# Substitutions in a minibinder directed at a DUF3806 domain-containing protein

The target, a DUF3806 domain-containing protein from Pseudomonadota, had the sequence: MTQSIETLNEEDIQRIEAHREWVVGHFEDAKGYEPLSAKLRVIQAVLDNGWAEKTETWKLQSLGIALGDALVQEMPQLSWVAVEDEFGRDPALRWLETTVLIFPLTAISKRVEDDVAVDAFEMFGGFLKTINDVIQSADP

The starting design, a 68-residue minibinder, had the sequence: MPPSDLTEEELRAYLADVIRRASSGELSPSALRAVEEALDDIVDAGLTSPLQQFARARRRLLRRRRRR

The predicted pose of the binder on its target:
């Protein structure tokens, strides 16, 4: 075993919302976060301006949540779920009711921590390409 | 990466082109790196052997945990 894919419980929702609120706070008002391009621009701006330092894992993970929000907005068949296994419980995106999962929470933080440059727009495109390839291969 | 001085309309057009290139499979060097990196973040639990799924999940969890 032993992985379970579950709907978000109250704790999961609060965790995701706290991250999202930190990102949204960089706009004059919350509507500024709604456009797809704005989500990606704010990710890049946070990184470029040093508003989330390499050691500030929670802030870097907030950027991962924003990336996840952008993916759901572009691909509405994705939904936020919780994935629990022996290593912990994390938010993820699930394609429809399949077993295809995307883990955006740590996607940006792990790259920053490894000193890998992040281009949020190209990263988003790479995720779209990879998701589409995986779902086409997952066929049934 | 888009210029920082684009209007909202110009930025949306830039992004539409990123999406179009992702769909068509035409990849810049940076997009190719992004695809290679995304493979660690995207899984199909139904198609990969249990051992491969375990190894990928463990790597993912270890990388998301920060030592204090």
């Amino acid at each position: 075993m032993t992985q379970s894919i579950e709907t978000l419980n109250e704790e999961d929702i609060q965790r995701i919302e706290a991250h999202r609120e930190w990102v949204v706070g960089h706009f004059e008002d919350a509507k500024g976060y709604e456009p797809l391009s704005a989500k990606l621009r704010v990710i890049q701006a946070v990184l470029d301006n040093g508003w989330a330092e390499k050691t500030e894992t929670w802030k870097l993970q907030s950027l991962g949540i924003a990336l996840g929000d952008a993916l759901v907005q572009e691909m509405p068949q994705l939904s936020w779920v919780a994935v629990e296994d022996e290593f912990g419980r994390d938010p993820a995106l699930r394609w429809l009711e399949t077993t295809v999962l995307i883990f955006p929470l740590t996607a940006i933080s792990k790259r920053v921590e490894d000193d890998v440059a992040v281009d949020a727009f190209e990263m988003f495109g790479g995720f779209l390409k990879t998701i589409n390839d995986v779902i086409q291969s997952a066929d049934p | 990466m888009p210029p920082s001085d684009l209007t909202e309309e110009e930025l949306r057009a830039y992004l539409a082109d990123v999406i179009r290139r992702a769909s068509s499979g035409e990849l810049s060097p940076s997009a190719l790196r992004a695809v290679e990196e995304a493979l660690d973040d995207i899984v199909d639990a139904g198609l990969t052997s249990p051992l491969q799924q375990f190894a990928r999940a463990r790597r993912r969890l270890l990388r998301r945990r920060r030592r204090r």

The binder's first helix lay against a largely hydrophobic surface around target Leu36, Leu40, Phe121 and Phe124. Its second helix passed target Arg111, Phe127 and Thr130, and a short strand then paired with the target's backbone between Thr99 and Phe103.

All structures and binding changes described here were computed, not measured. Each trial modified the working design, the best obtained up to that point, and its substitutions were carried forward only if they improved on it.

## Trial 1: p.Asp41Phe and p.Asp44Asn

Binder Asp41 formed salt bridges with target Lys110 and Arg111, paired with the Phe103 backbone and touched Ala107 and Phe127. Binder Asp44 hydrogen-bonded to target Thr99 and contacted Val100. With p.Asp41Phe and p.Asp44Asn applied, predicted binding fell sharply. No reliable pose emerged. Both carboxylates had been removed, and a phenyl ring could not have replaced the charge pairing at position 41.

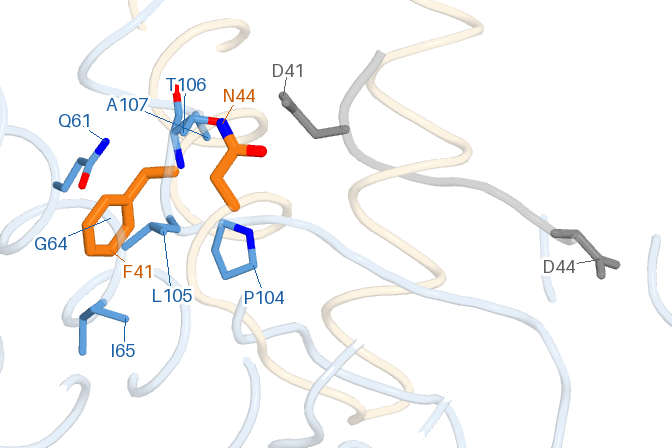
Substitutions p.Asp41Phe and p.Asp44Asn, overlaid on the earlier pose near target Pro104 to Ala107, with old side chains gray, new ones orange and target residues blue. The close-ups each come from a single predicted structure, whose polar contacts are dashed; the text follows the consensus of the predictions, so the two can differ.

## Trial 2: p.Glu8Asp and p.Asp44Asn

Binder Glu8, in the first helix, formed a salt bridge with target Arg41, while Asp44 met target Thr99 and Val100. In terms of predicted binding, these substitutions made the binder inferior to the working design. Its placement became uncertain. The shorter reach of aspartate or the lost charge at position 44 may have been responsible.

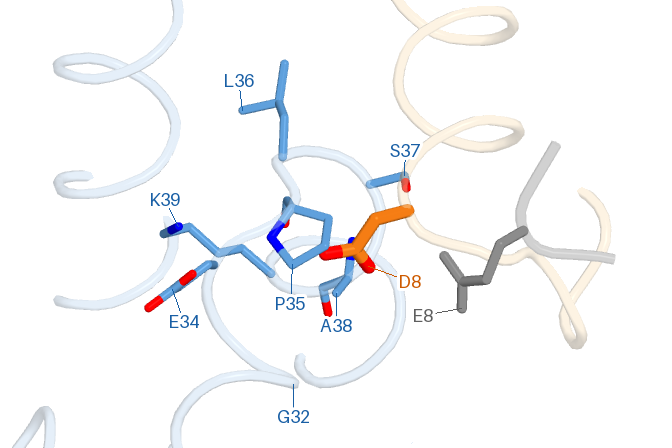
Substitution p.Glu8Asp, overlaid on the earlier pose beside target Pro35, Leu36 and Ser37.

## Trial 3: p.Leu6Tyr and p.Glu37Arg

Binder Leu6, in the opening loop, made a backbone hydrogen bond to target Arg41. Binder Glu37, in the second helix, engaged target Arg111 through a salt bridge and a backbone hydrogen bond. The pair amounted to a predicted setback, and the complex could not be modelled with confidence. Charge reversal opposite Arg111 plausibly introduced repulsion, although the tyrosine may also have contributed.

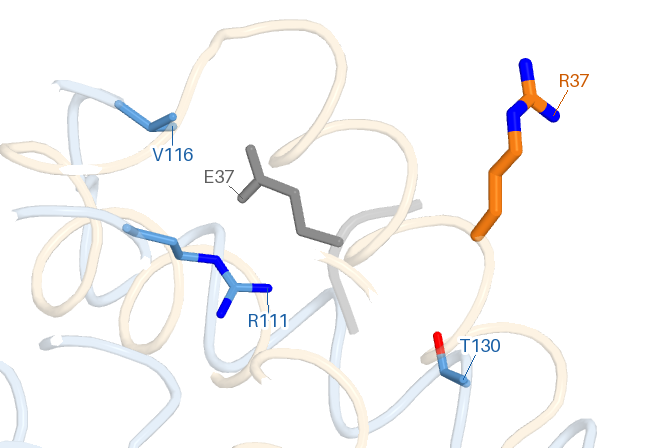
Substitution p.Glu37Arg, overlaid on the earlier pose near target Arg111, Val116 and Thr130.

## Trial 4: p.Ala22Ser and p.Arg60Tyr

Binder Ala22 rested against target Gly125, and Arg60, in the third helix, formed a salt bridge with target Asp85. Upon p.Ala22Ser and p.Arg60Tyr, the complex was predicted to form far less readily. No dependable arrangement was found. Tyrosine gave up the ion pair, and serine, a poorer helix former than alanine, may have unsettled the first helix.

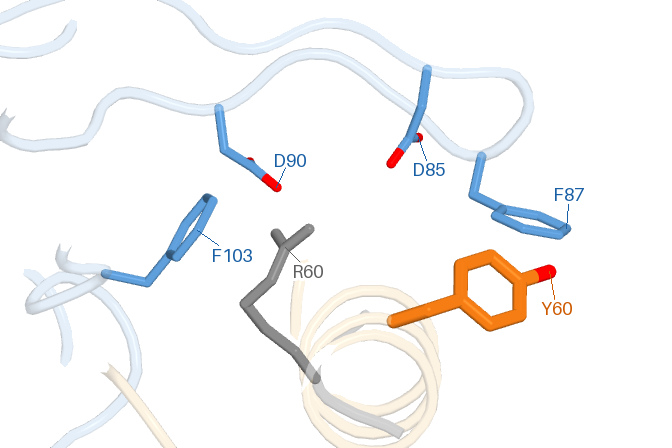
Substitution p.Arg60Tyr near target Asp85, Phe87, Asp90 and Phe103.

## Trial 5: p.Ala22Gly and p.Glu37Asp

These substitutions shortened binder Ala22, which faced target Gly125, and binder Glu37, the partner of target Arg111. Compared with the working design, they were predicted to reduce affinity. The binding mode was unresolved. Both replacements favor helices less than the original residues, and aspartate may have kept the charge without the necessary reach.

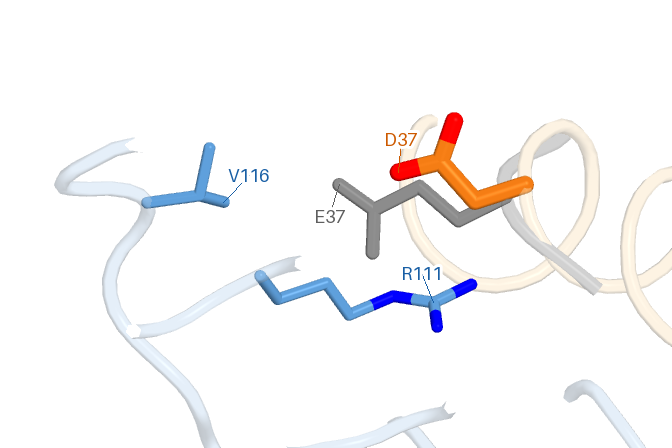
Substitution p.Glu37Asp beside target Arg111 and Val116.

## Trial 6: p.Leu11Phe and p.Leu47Val

Binder Leu11 nestled among target Ser37, Arg41 and Phe121, whereas the loop residue Leu47 had no persistent target contact. With both substitutions applied, computed binding went down, and the binder lacked a well-defined position. A rigid ring may have fitted poorly at position 11, though an indirect effect of the valine remained possible.

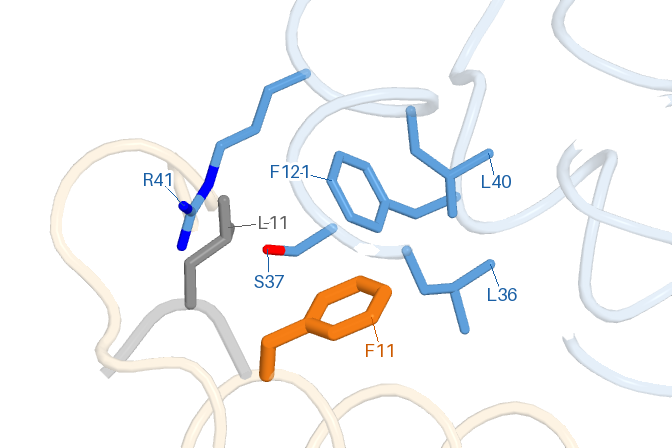
Substitution p.Leu11Phe among target Leu36, Ser37, Leu40, Arg41 and Phe121.

## Trial 7: p.Ala22Glu, p.Ala38Glu and p.Asp41Glu

Binder Ala22 touched target Gly125, Ala38 lay against target Phe127 and Thr130, and Asp41 bridged target Lys110 and Arg111. For predicted binding, the three glutamates left the binder far inferior to the working design. No credible pose was obtained. Long, charged side chains were probably hard to accommodate where alanines had allowed the helices to approach closely.

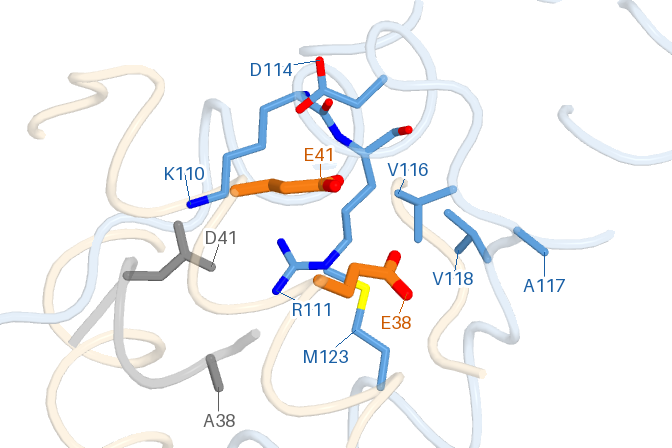
Substitutions p.Asp41Glu and p.Ala38Glu, overlaid on the earlier pose near target Lys110, Arg111 and Met123.

## Trial 8: p.Leu61Glu and p.Arg66Tyr

Binder Leu61, in the third helix, made no lasting target contact. Binder Arg66, in the tail, touched target Thr57 and formed a salt bridge with Glu113. In summary, the prediction was a setback. With the pose uncertain, contacts offered no explanation, although replacing a hydrophobic residue with glutamate could have disturbed the binder's own packing.

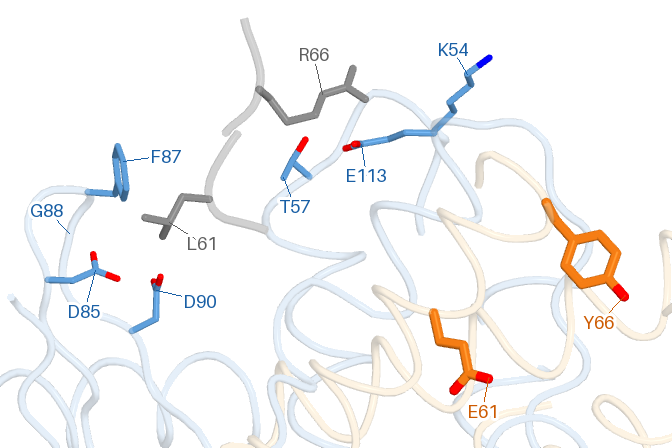
Substitutions p.Arg66Tyr and p.Leu61Glu, overlaid on the earlier pose near target Thr57, Asp85, Phe87 and Glu113.

## Trial 9: p.Leu15Trp and p.Leu47Tyr

Binder Leu15 occupied the patch formed by target Leu36, Ser37, Leu40, Phe121 and Phe124, while Leu47 had no stable partner on the target. Upon these substitutions, the modelled complex formed much less readily. No trustworthy structure resulted. The double ring of tryptophan may have exceeded the available space, but its effect was not separated from that of the tyrosine.

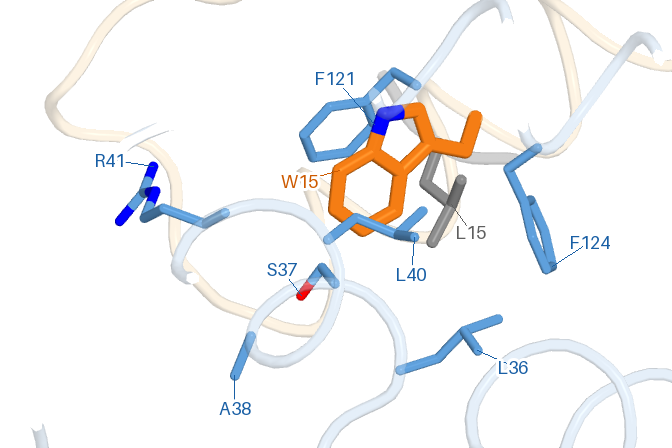
Substitution p.Leu15Trp, overlaid on the earlier pose near target Leu36, Leu40, Phe121 and Phe124.

## Trial 10: p.Ser30Glu and p.Ala45Arg

Binder Ser30 only grazed target Glu122. Binder Ala45, just beyond the strand, lay against target Thr99 and paired with its backbone. Relative to the working design, the substitutions were predicted to lower affinity. The interface was poorly defined. Glutamate may have been repelled by target Glu122, or arginine may have crowded the end of the strand pairing.

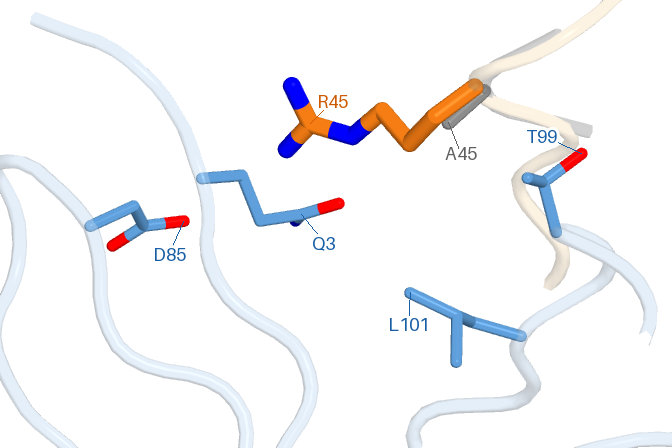
Substitution p.Ala45Arg near target Gln3, Asp85, Thr99 and Leu101.

## Trial 11: p.Leu11Ala and p.Ile42Lys

Binder Leu11 contacted target Ser37, Arg41 and Phe121. Binder Ile42 projected from the strand into a pocket lined by target Ile102, Phe127, Thr130 and Ile131. With both replaced, predicted binding dropped steeply, and no convincing pose remained. Alanine presumably left a void, while lysine would have brought a charge into a largely nonpolar pocket.

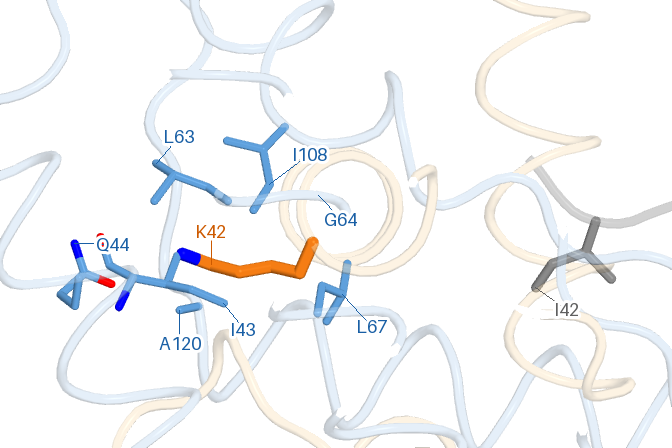
Substitution p.Ile42Lys, overlaid on the earlier pose with target Leu63, Leu67 and Ile108 among the residues drawn.

## Trial 12: p.Ile42Ala and p.Arg60Ile

Binder Ile42 filled the pocket beside target Ile102 and Phe127, and Arg60 paired with target Asp85. In terms of computed binding, these substitutions made the binder greatly inferior to the working design. It could not be placed reliably. A methyl group was probably too small for the pocket, and isoleucine could not sustain the salt bridge.

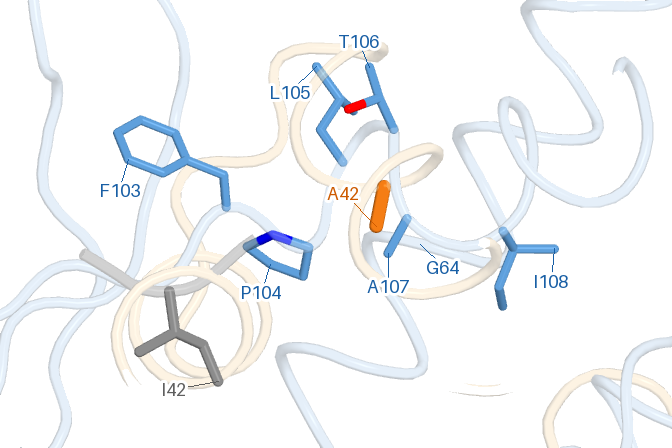
Substitution p.Ile42Ala, overlaid on the earlier pose near target Phe103 to Ile108.

## Trial 13: p.Ala22Pro and p.Arg63Gln

Binder Ala22 lay against target Gly125, while Arg63, in the tail, had no consistent target contact. The predicted result was a setback, with the bound geometry left in doubt. Proline lacks the backbone amide hydrogen that a helix uses and may have distorted the first helix, although the lost tail charge could also have mattered.

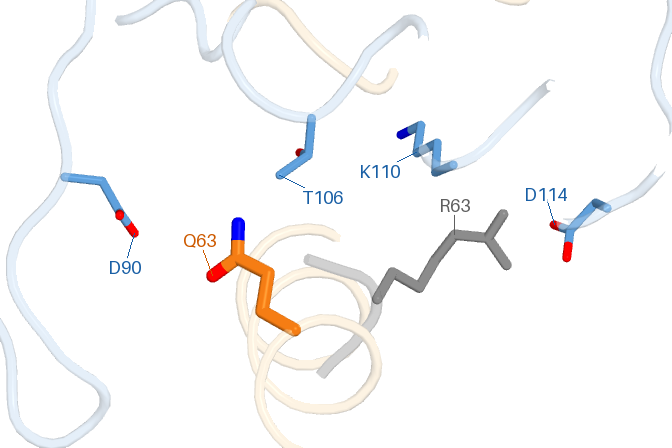
Substitution p.Arg63Gln, overlaid on the earlier pose near target Asp90, Thr106, Lys110 and Asp114.

## Trial 14: p.Ile42Val and p.Arg66Tyr

Binder Ile42 contacted target Ile102, Phe127, Thr130 and Ile131, and Arg66 contacted target Thr57 and Glu113. Upon p.Ile42Val and p.Arg66Tyr, the complex was predicted to form more readily, and the variant became the working design.

Val42 kept the pocket contacts and added target Val134. Tyr66 lay against target Glu113 without the salt bridge or the Thr57 contact, and binder Leu39 lost touch with target Thr130. Unlike lysine or alanine, valine preserved a branched, nonpolar side chain well suited to a strand, and perhaps seated more comfortably than isoleucine. Neither substitution could be credited alone, since p.Arg66Tyr had otherwise been tested only with p.Leu61Glu.

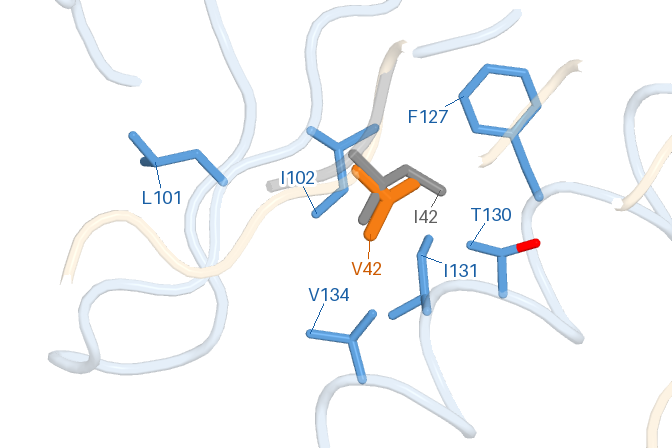
Substitution p.Ile42Val among target Ile102, Phe127, Thr130, Ile131 and Val134.

## Trial 15: p.Leu15Phe and p.Asp41Phe

Binder Leu15 sat in the patch around target Leu40, Phe121 and Phe124. Asp41 now paired with the target Phe103 backbone, formed a salt bridge with Lys110 and touched Phe127. Compared with the working design, the two phenylalanines were predicted to reduce affinity greatly. No secure pose was found. The resemblance to trial 1 cast suspicion on their shared substitution, p.Asp41Phe.

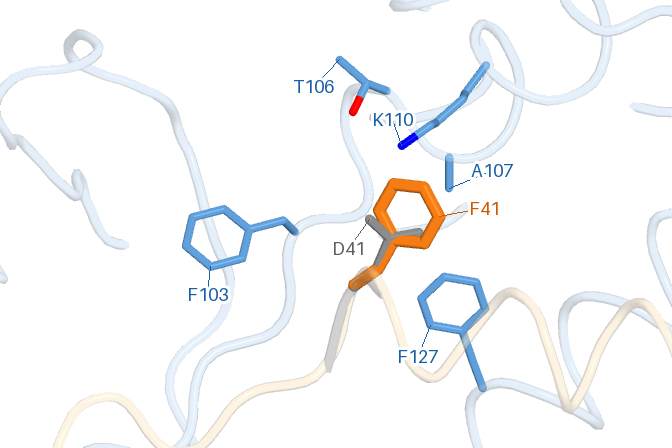
Substitution p.Asp41Phe near target Phe103, Ala107, Lys110 and Phe127.

## Trial 16: p.Leu15Phe and p.Val18Phe

Binder Leu15 contacted target Leu36, Ser37, Leu40, Phe121 and Phe124, whereas Val18, a helical turn away, only brushed target Phe121 and Gly125. With these substitutions applied, predicted binding went up, and both were carried forward.

Phe15 exchanged target Leu36 and Ser37 for Gly125 and Leu128, and Phe18 covered target Glu122, Gly125 and Gly126. Glycines leave a helix surface open, which probably suited the flat rings. Binder Ser4 and Glu8 gained hydrogen bonds to target Arg41 and Ser37, respectively, while binder Leu11 lost its contact with target Arg41, and Ile19 those with target Glu74 and Phe124. Phenylalanine could evidently be accommodated at position 15, further implicating p.Asp41Phe in trial 15.

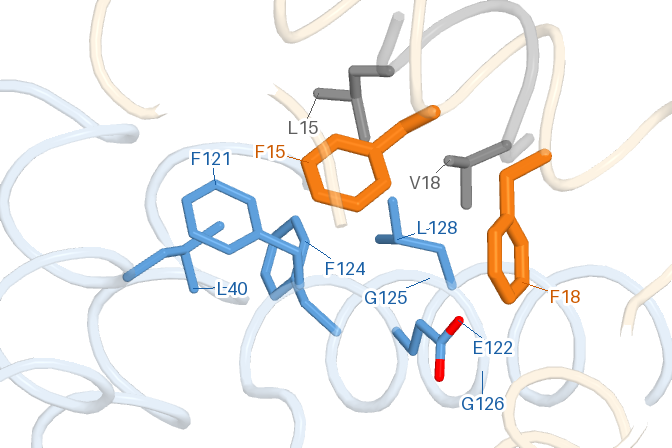
Substitutions p.Leu15Phe and p.Val18Phe, with the old binder overlaid on the new pose, beside target Phe121, Phe124, Gly125, Gly126 and Leu128.

## Trial 17: p.Phe15Tyr, p.Ser23Ala and p.Ala34Tyr

Binder Phe15 lay against target Leu40, Phe121, Phe124, Gly125 and Leu128. Ser23 scarcely reached target Lys129, and Ala34, in the second helix, touched target Glu122. In terms of predicted binding, the substitutions made the binder superior to the working design, which it replaced.

Tyr15 retained the ring's contacts and added a hydrogen bond to the target Phe121 backbone. Tyr34 hydrogen-bonded to the backbone of target Ala117 and Asp119 and rested on Asp119, Glu122 and Met123. Ala23 remained peripheral. Binder Phe18 lost its contact with target Glu122, and a salt bridge then linking binder Arg63 to target Asp85 disappeared. The tyrosines plausibly helped by combining packing with hydrogen bonding, though no substitution was isolated.

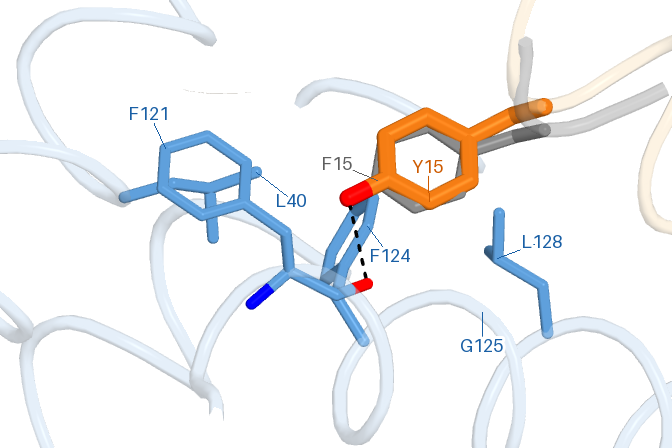
Substitution p.Phe15Tyr among target Leu40, Phe121, Phe124, Gly125 and Leu128.

## Trial 18: p.Asp41Phe and p.Asp44Asn

The substitutions of trial 1 were applied to the new working design. Binder Asp41 engaged target Phe103, Lys110, Arg111 and Phe127, and Asp44 met target Thr99 and Val100. The prediction was a severe setback, again without a reliable pose. The added aromatic contacts apparently could not compensate for losing these aspartates.

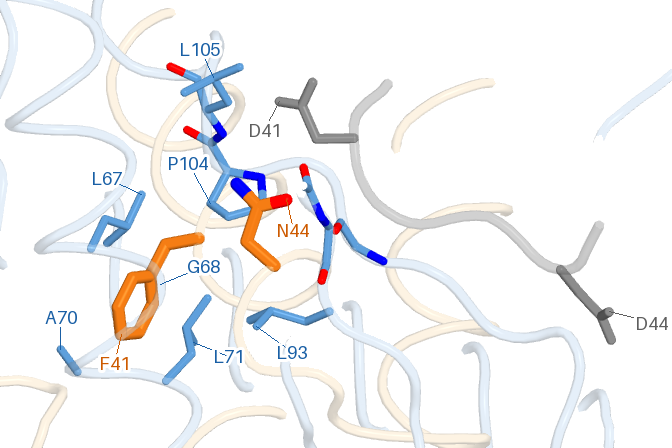
Substitutions p.Asp41Phe and p.Asp44Asn, overlaid on the earlier pose near target Leu67, Ile102, Pro104 and Leu105.

## Trial 19: p.Asp5Gly, p.Glu8Asp and p.Ala22Val

Binder Asp5 lightly touched target Arg41. Glu8 now lay against target Pro35, Leu36 and Ser37, hydrogen-bonding to Leu36 and Ser37, and Ala22 rested on target Lys129. Upon these substitutions, the complex was predicted to form far less readily, and they were discarded.

Gly5 made no steady contact, Asp8 kept the hydrogen bonds but lost its packing against target Ser37, and Val22 still touched target Lys129. Binder Phe18 lost its contact with target Gly126, while binder Arg63 regained its salt bridge with target Asp85. These modest changes did not explain so large a decline.

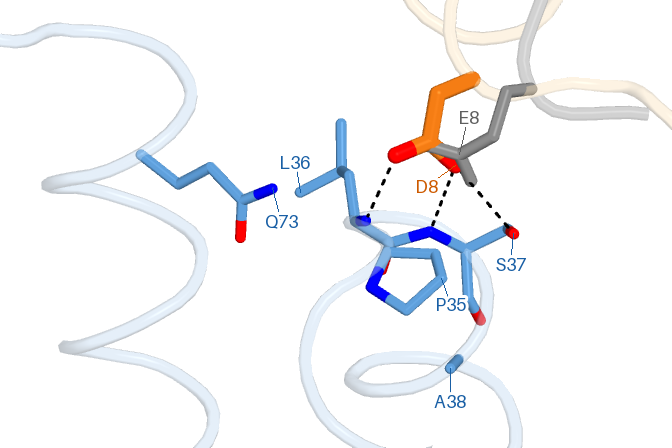
Substitution p.Glu8Asp beside target Pro35, Leu36, Ser37 and Ala38.

## The final design and the requirements of the site

The best design overall came from trial 17 and had the sequence: MPPSDLTEEELRAYYADFIRRAASGELSPSALRYVEEALDDVVDAGLTSPLQQFARARRRLLRRRYRR

It differed from the start by p.Leu15Tyr, p.Val18Phe, p.Ser23Ala, p.Ala34Tyr, p.Ile42Val and p.Arg66Tyr. Its interface was modelled with confidence, and its predicted binding was far better than that of the starting design.

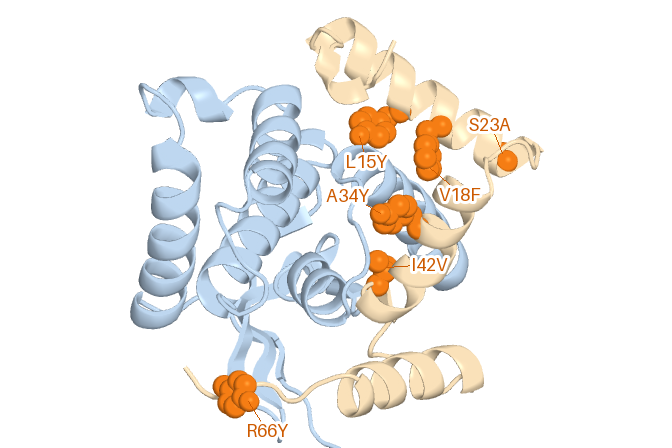
The whole final complex, with the target pale blue, the binder pale orange and side chains that differ from the start shown as orange spheres.

Because substitutions always came in groups, the preferences at individual positions remained inferences. The predictions favored single aromatic rings along the target surface from Ala117 to Leu128: tyrosines at binder positions 15 and 34, where hydroxyl groups could reach the target backbone, and phenylalanine at 18, over the target's glycines. They also favored retaining binder Leu11 against target Phe121, and Glu8 beside target Leu36 and Ser37.

Further along the binder, the predictions favored acidic Glu37 and Asp41 opposite target Arg111 and Lys110, and a compact, branched hydrophobic residue at 42 in the pocket by target Ile102 and Phe127. The backbone pairing with target Thr99, Leu101 and Phe103 persisted in the final design, as did binder Asp44 and Arg60, the latter by then resting on target Phe87. Alanine appeared preferable at the close approaches made by binder positions 22, 38 and 45.

The changes to avoid, on these predictions, were tryptophan at binder position 15, a larger or much smaller residue at 11, lysine or alanine at 42, charge reversal at 37 and, most consistently, phenylalanine in place of Asp41.